# Reshaping an antibody Fv against TonB

The target is protein TonB from Sphingomonadaceae: MKSQHLKTLACLSLFGTWPAMAQNTSPFGEAIKDYGGATLLTPRWLSVADYPRKALEGEISGRVVVAFDINAKGRVENCEVKSSSGHKALDVVPCRSLERKARFASPTDDAGTPQTTGGVVSVDFWIPE

The starting Fv, numbered sequentially along each chain, is: VH: EVQLQQSGAELVKAGASVKLSCPASGLTDTFSLDHWVKQRPEQGLEWIGRINPKSGRTKFDPKFQGKATITADTSSNTAYLQLSSLTSEDTAVYYCARRFISGETYWGQGTTLTVSS VL: DIQMTQSSSSFSVSLGDRVTITCKATEDVGFRLAWYQQKPGSAPRLLISGASNLQTGVPSRFSGSGSGKDYTLSITSLQTEDVATYYCQQPTEKSSTFGGGTKLEIK

This is the structural model for those sequences.
């Protein structure tokens, strides 16, 4: 649980919680995360359920890099693969998950009006051995 | 909750073979791999290999190619490690471990194998 | 084959110390690095996966970091129950190998 106060706790990790309470909610590597000034509101937009079952059974892994627009309402649009993993089953996942599950607080101009921006992320699909 | 209950200690003669078992309980349908790890007395951990229990696909450390065979029985959720042509170097504790795609790993209690001349 | 080297086989430590254990791979493992704790007579216990992801139930005084070929496990404010042997492991799709282990001993 916990909300805006958890963000503040980044510098106040001594507030009675919590950690980095270990949550294995991201079984993927994310070396690149650039949201163009937007703030990600849904950090769990990608989960184990998004790893394609046939890719898991075939032990297929790889890195996908995608680029996308973040509209003024904080939704992902126009997502496209910039670097393929070499496996189409993996390549389609990040854009699909971003468009369905990601929500952002878009950056604002001087008048406080939300603006569009662009983002780039990488996703490493890997099976721990 | 996931539990791995390994078979009991084994005392076998050099030159023989042995088959160790690792029945699992509490498994979900979440993807996982079954691993085997060797630890000789007062020594570190050595990865032997693993099996994908659904496909039967295996991988081994080169040191154990030809020495170890790993199989799995999906109906009983049991993995097996067979060691052939036993020598005193095979005297060790053998652990099974189940590693899930989430990154969680569960270990058996270990099976002590003693190889006598 | 990827080899994992832990630079020290043992450390003499005192309670309350900050301890740093290092692990070096012969190839870039891309954050695919796990840390295990083992006490005598017991199976290993997974502490950290993905180089920095602390497992459920592991005290927050443990942390992992690193990239490429070089990784560390840090323990702040060492407790008596932390006296154990620590292993790194690279679980990449090529193969899985353990480091040689680092044993913590109380001075």

All structures and binding effects here are model predictions, so experiments might tell a different story.

## 1. VL L54R

The binder bearing VL L54R is predicted to perform like the starting design. In CDR-L2, leucine rests against target A22, while arginine reaches target A20. VH H35 also gains a hydrogen bond to the backbone of target E129. Trading one small alanine contact for another apparently offers little, and leucine stays.

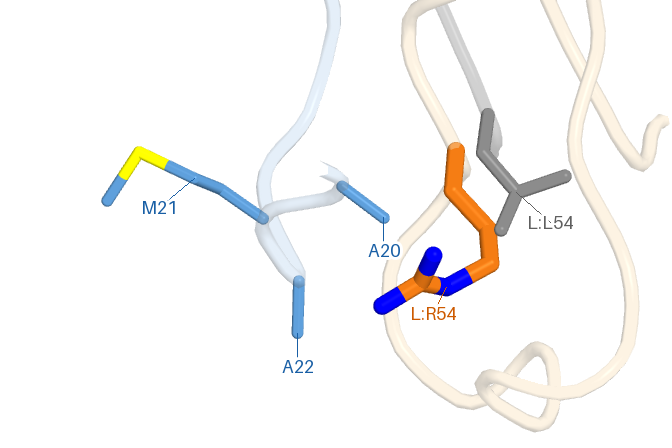
VL L54R near target A20, M21 and A22, with the old side chain in gray, the new one in orange and target residues in blue. Throughout, dashed lines are the polar contacts of just the one model drawn; the text follows the consensus of the predictions, so the two can differ.

## 2. VL T92E

The VL T92E variant's predicted engagement with the target fades. Either residue at this CDR-L3 position only grazes target E129, but the pose shifts. VL E93 loses its hydrogen bond to target S61, while VH H35 gains one to the E129 backbone. Placing another negative charge near that glutamate may cause repulsion. Threonine stays.

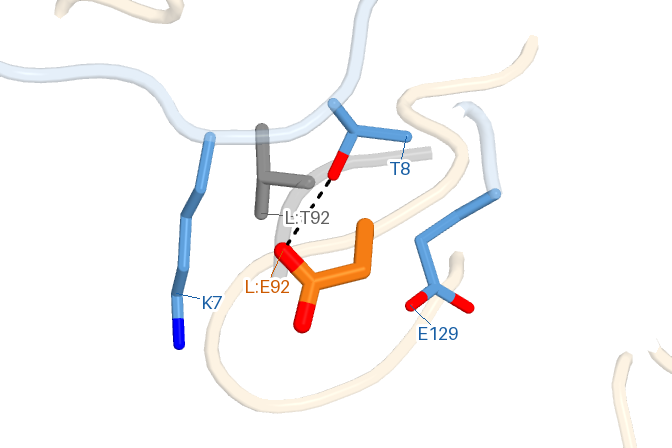
VL T92E with target K7, T8 and E129, the old binder overlaid on the new pose.

## 3. VL P91Q

If VL P91Q is made, binding is predicted to be better. The CDR-L3 proline already sits against target E129 and shares a backbone-to-backbone hydrogen bond with it. Glutamine keeps both contacts and adds packing against target P128, while VL S96 gains a hydrogen bond to the E129 backbone. A flexible, uncharged side chain may let the loop fit more closely around the end of the target chain. This becomes the best design so far.

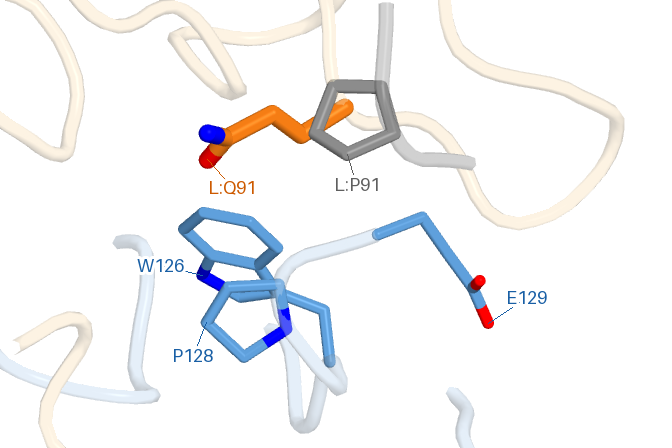
VL P91Q with target W126, P128 and E129.

## 4. VH F100V + VL S49L + VL G50I + VL Q91K

For VH F100V + VL S49L + VL G50I + VL Q91K, the predicted verdict is inconsequential. VL I50 meets target F28, G29 and W126, where glycine only brushed W126. VL K91 hydrogen-bonds to the backbone of target E129 but gives up P128, and neither VH V100 nor framework VL L49 makes lasting contact.

The pose shifts, and VH H35 and R99 lose contacts with E129. The new hydrophobic packing may be offset by such losses. None of these substitutions is kept.

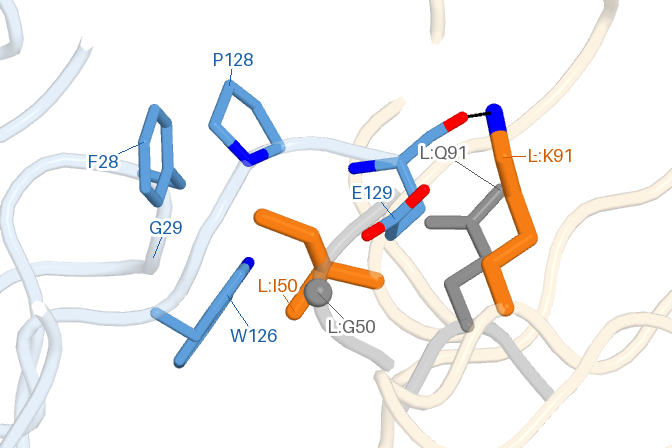
VL Q91K and VL G50I with target F28, G29, W126, P128 and E129.

## 5. VL S96R

The binder bearing VL S96R is predicted to underperform the best design so far. In CDR-L3, arginine replaces serine's hydrogen bond to the backbone of target E129 with a salt bridge to that residue. However, the pose shifts: VL Q91 loses its backbone hydrogen bond to E129, VH H35 leaves E129, and VH F31 leaves target I127. Accommodating the bulky arginine seems to cost more than the charge pair returns, so serine stays.

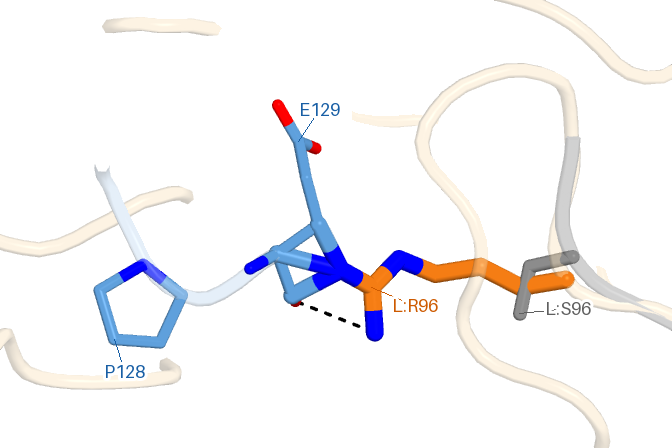
VL S96R with target P128 and E129, the old binder overlaid on the new pose.

## 6. VL K94P

The VL K94P variant's engagement is expected to remain steady. The CDR-L3 lysine has no stable target contact, whereas proline lies against target E129. VH L33 and N52 gain contacts too, but VL E93 loses its hydrogen bond to target S61. The changes may roughly cancel, and the variant is set aside.

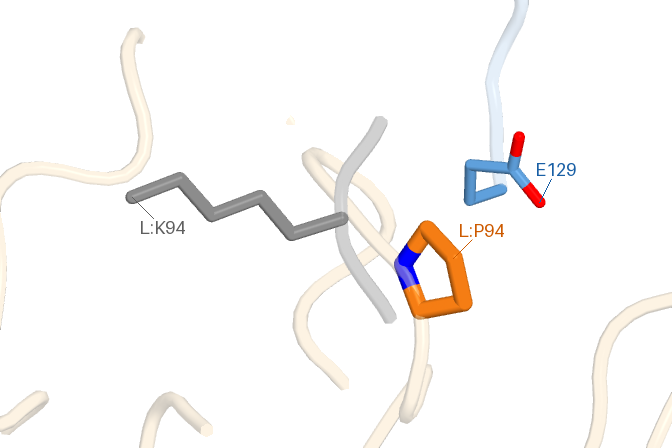
VL K94P with target E129, the old binder overlaid on the new pose.

## 7. VH R57K

With VH R57K, predicted binding is comparable. The CDR-H2 arginine forms a salt bridge with target E59, while lysine keeps the positive charge but simply rests against it. Elsewhere, VH D29 gains a salt bridge with target R53, which may help compensate. Arginine stays.

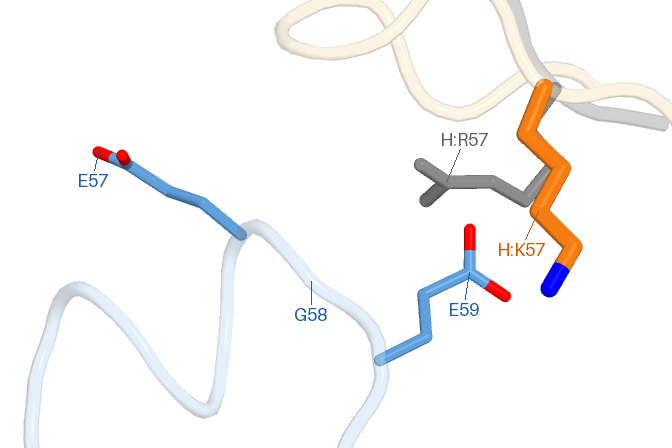
VH R57K with target E57, G58 and E59.

## 8. VH L33K + VH R57W + VH I101P + VL T92S

The computed verdict on VH L33K + VH R57W + VH I101P + VL T92S is strongly detrimental. No reliable pose emerges, so only the old contacts offer clues. VH I101 in CDR-H3 nestles among target P27, Y51, L56 and I127, and proline would shorten its reach and constrain the loop. Tryptophan cannot reproduce VH R57's salt bridge to target E59. VH L33 and VL T92 make only light contact. No single substitution can be blamed, and all are dropped.

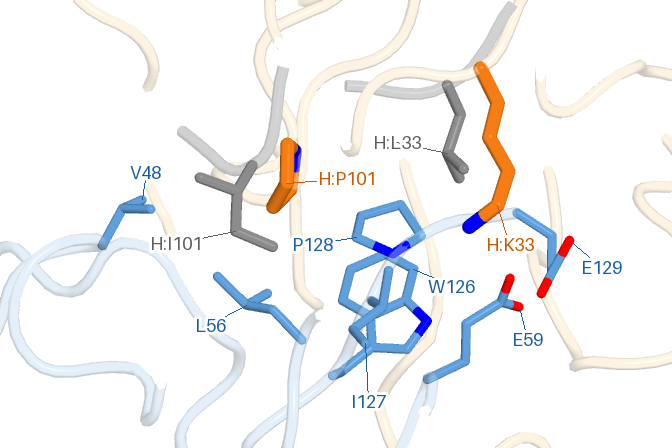
VH I101P and VH L33K with target V48, L56, E59 and W126 through E129.

## 9. VH E104L

The binder bearing VH E104L is predicted to fall far short of the best design so far. Neither side chain at this CDR-H3 position holds a target contact, yet the pose shifts. VH I101 loses target P27, VH F31 loses target I127, and VH R99 loses its hydrogen bond to the backbone of target E129. Direct contacts do not explain this, though glutamate may help maintain the loop's shape. It stays.

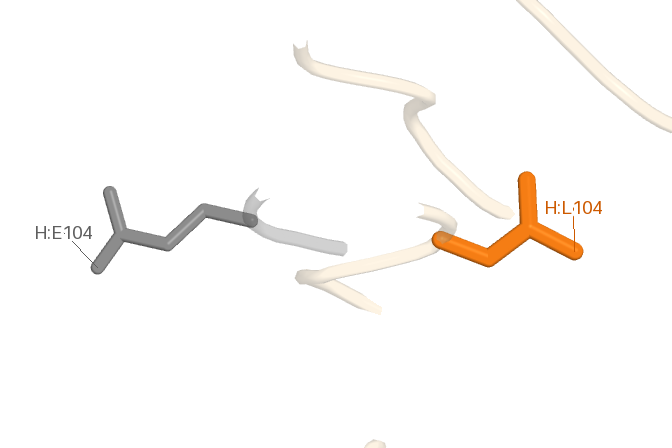
VH E104L, the old binder overlaid on the new pose, with no target residue close enough to draw.

## 10. VH R50K + VH F100P + VH S102A + VH E104R

With VH R50K + VH F100P + VH S102A + VH E104R, predicted engagement fades sharply, leaving no dependable pose. VH R50 in CDR-H2 forms salt bridges with both target E59 and E129, an arrangement that may need arginine's broad, forked tip. VH F100 and S102 only skim the target, but proline could distort CDR-H3, and the charge at the sensitive VH position 104 is reversed. These possible causes cannot be separated, and the variant is dropped.

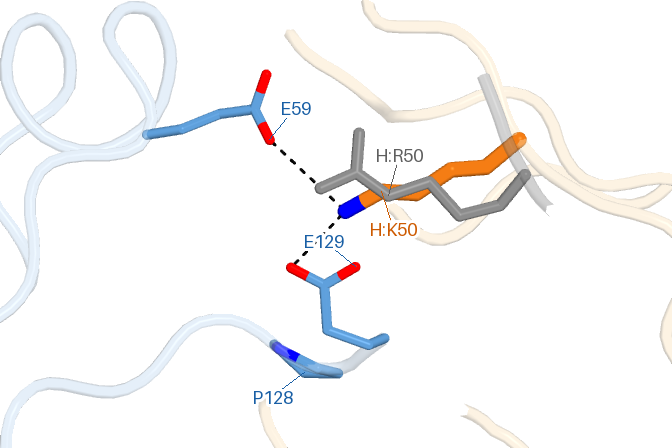
VH R50K with target E59, P128 and E129.

## 11. VH F31M + VH R50K + VH I101L + VL S95K

If VH F31M + VH R50K + VH I101L + VL S95K is made, binding is expected to be far poorer. The binder cannot be placed with confidence. In the best design so far, VH F31 in CDR-H1 and VH I101 both press against target L56 and I127. Their replacements remain hydrophobic but differ in shape. The double salt bridge of VH R50 is again at risk, while VL S95 only brushes target E129. Even conservative substitutions may add up to a poor fit, and none is kept.

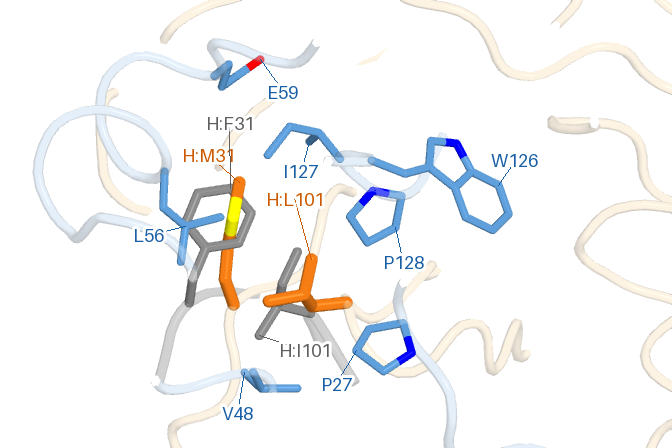
VH I101L and VH F31M with target P27, V48, L56, E59, W126, I127 and P128.

## 12. VH S55T + VL G30S + VL E93S + VL K94P

For VH S55T + VL G30S + VL E93S + VL K94P, the predicted verdict is beneficial. VL S30 in CDR-L1 makes a backbone hydrogen bond to target N24, where glycine had no lasting contact. VL S93 gives up the hydrogen bond to target S61 but removes a negative charge near target E129, possibly easing repulsion. VL P94, like the lysine before it, has no stable contact here.

In CDR-H2, VH T55 grazes target E57 as well as E59. VH F31 gains packing against E57, and VH N52 a hydrogen bond to its backbone. VL K94P alone was neutral, and the gain cannot be assigned to any one substitution. All four carry forward in the best design so far.

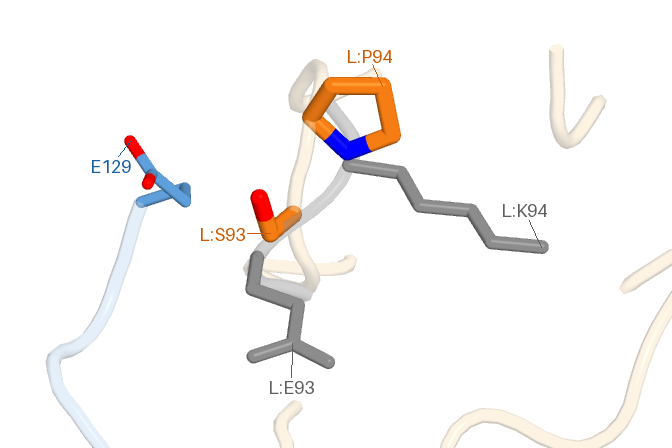
VL E93S and VL K94P with target E129, the old binder overlaid on the new pose.

## 13. VH D29W + VH R50I + VH T55G + VH F100Y

The binder bearing VH D29W + VH R50I + VH T55G + VH F100Y is predicted to underperform by a wide margin, with no trustworthy pose. Tryptophan cannot form VH D29's salt bridge to target R53, nor can isoleucine replace VH R50's bridges to target E59 and E129. VH T55 and F100 make only glancing contact. Lost charge pairing is a plausible cause, though it is not isolated. The variant is dropped.

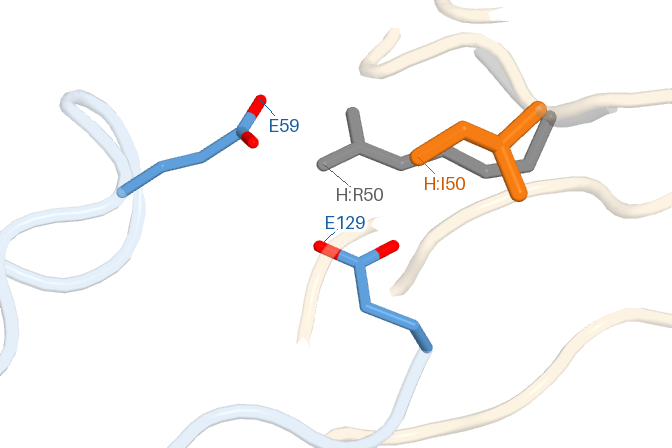
VH R50I with target E59 and E129, the variant overlaid on the earlier design's pose.

## 14. VL T92G

The VL T92G variant's modelled engagement holds steady. Glycine, like threonine, scarcely meets target E129. Since the side chain seems dispensable, the earlier setback with glutamate probably reflects added charge or bulk. Threonine stays.

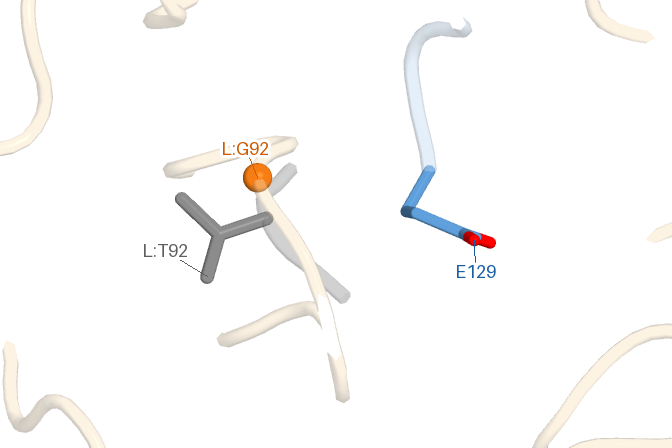
VL T92G with target E129.

## 15. VL G50K

If VL G50K is made, binding is expected to be comparable. The CDR-L2 glycine only brushes target N24, while lysine hydrogen-bonds to the backbone of target P27 and lies against W126. Meanwhile VH I101 loses its packing with P27, so one contact may come at another's expense. Glycine stays.

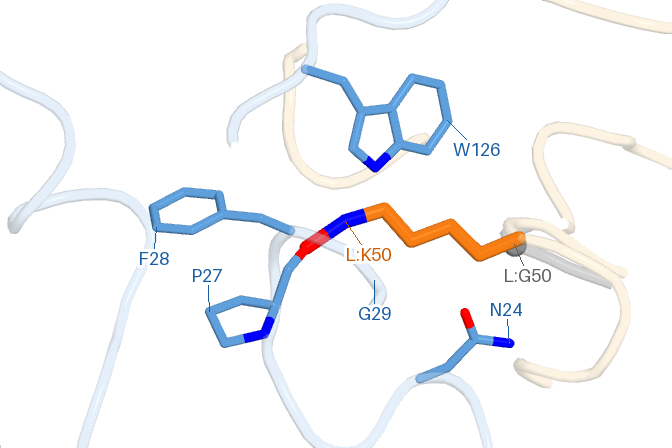
VL G50K with target N24, P27, F28, G29 and W126.

## 16. VL V29I

The computed verdict on VL V29I is inconsequential. Neither of these similar hydrophobic residues in CDR-L1 holds a target contact. VH S102 and G103 gain backbone hydrogen bonds to target S26, but without a clear predicted benefit, and valine stays.

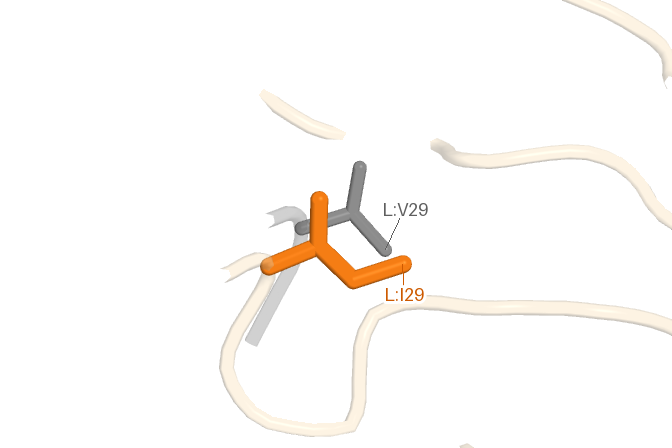
VL V29I, with no target residue close enough to draw.

## 17. VH F31M + VL S30D + VL F31Y + VL R32Y

The binder bearing VH F31M + VL S30D + VL F31Y + VL R32Y is predicted to do far worse than the best design so far, and its pose is unresolved. Every replaced residue has target partners: VH F31 meets L56 and E57, VL S30 bonds to N24, VL F31 covers A22 and N24, and VL R32 lies against W126. Altering CDR-H1 and CDR-L1 together may disturb too much of this fit. The variant is dropped.

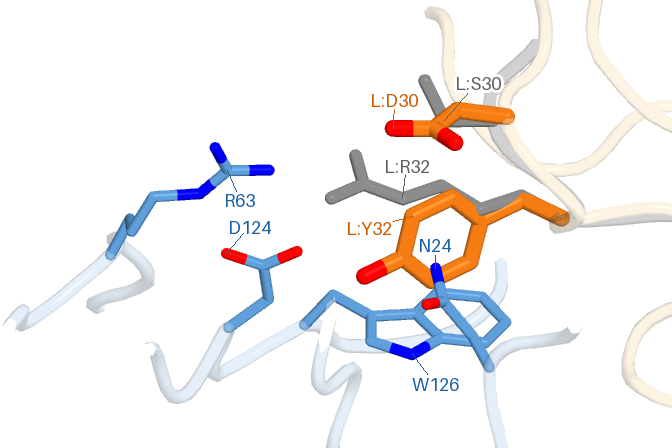
VL R32Y and VL S30D with target N24, R63, D124 and W126, the variant overlaid on the earlier design's pose.

## What TonB wants from a binder

The best design overall is variant 12, carrying VH S55T + VL G30S + VL P91Q + VL E93S + VL K94P. It is predicted to bind far better than the start, with moderate confidence in its modelled interface.

Its sequence is: VH: EVQLQQSGAELVKAGASVKLSCPASGLTDTFSLDHWVKQRPEQGLEWIGRINPKTGRTKFDPKFQGKATITADTSSNTAYLQLSSLTSEDTAVYYCARRFISGETYWGQGTTLTVSS VL: DIQMTQSSSSFSVSLGDRVTITCKATEDVSFRLAWYQQKPGSAPRLLISGASNLQTGVPSRFSGSGSGKDYTLSITSLQTEDVATYYCQQQTSPSSTFGGGTKLEIK

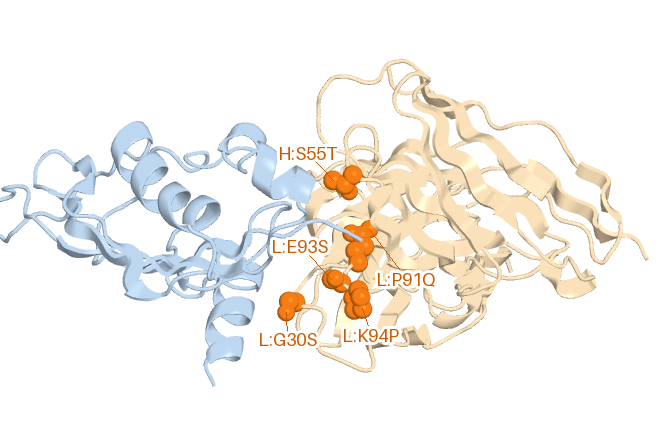
The final complex, with the target in pale blue, the binder in pale orange and side chains that differ from the start as orange spheres.

The predictions favor positive charge and hydrogen bonds around target E59 and E129. VH R50 bridges both, VH K59 pairs with E129, and VH N52 bonds to E59. VH R99, VL Q91 and VL S96 hold the E129 backbone. Single substitutions support glutamine over proline at VL 91 and small, polar serine over arginine at VL 96.

They also favor hydrophobic VH F31 and I101 around target L56, acidic VH D29 opposite target R53, and VL S30, F31 and R32 along target A22, N24 and W126. Support for these choices, as for VH R50, comes from contacts and grouped substitutions, so their individual importance is less certain.

The predictions argue against glutamate at VL 92, leucine in place of VH E104, and replacing several established contacts at once. Extra contacts from VL 50 bring no clear gain. They favor additions that leave the network around target E129 intact.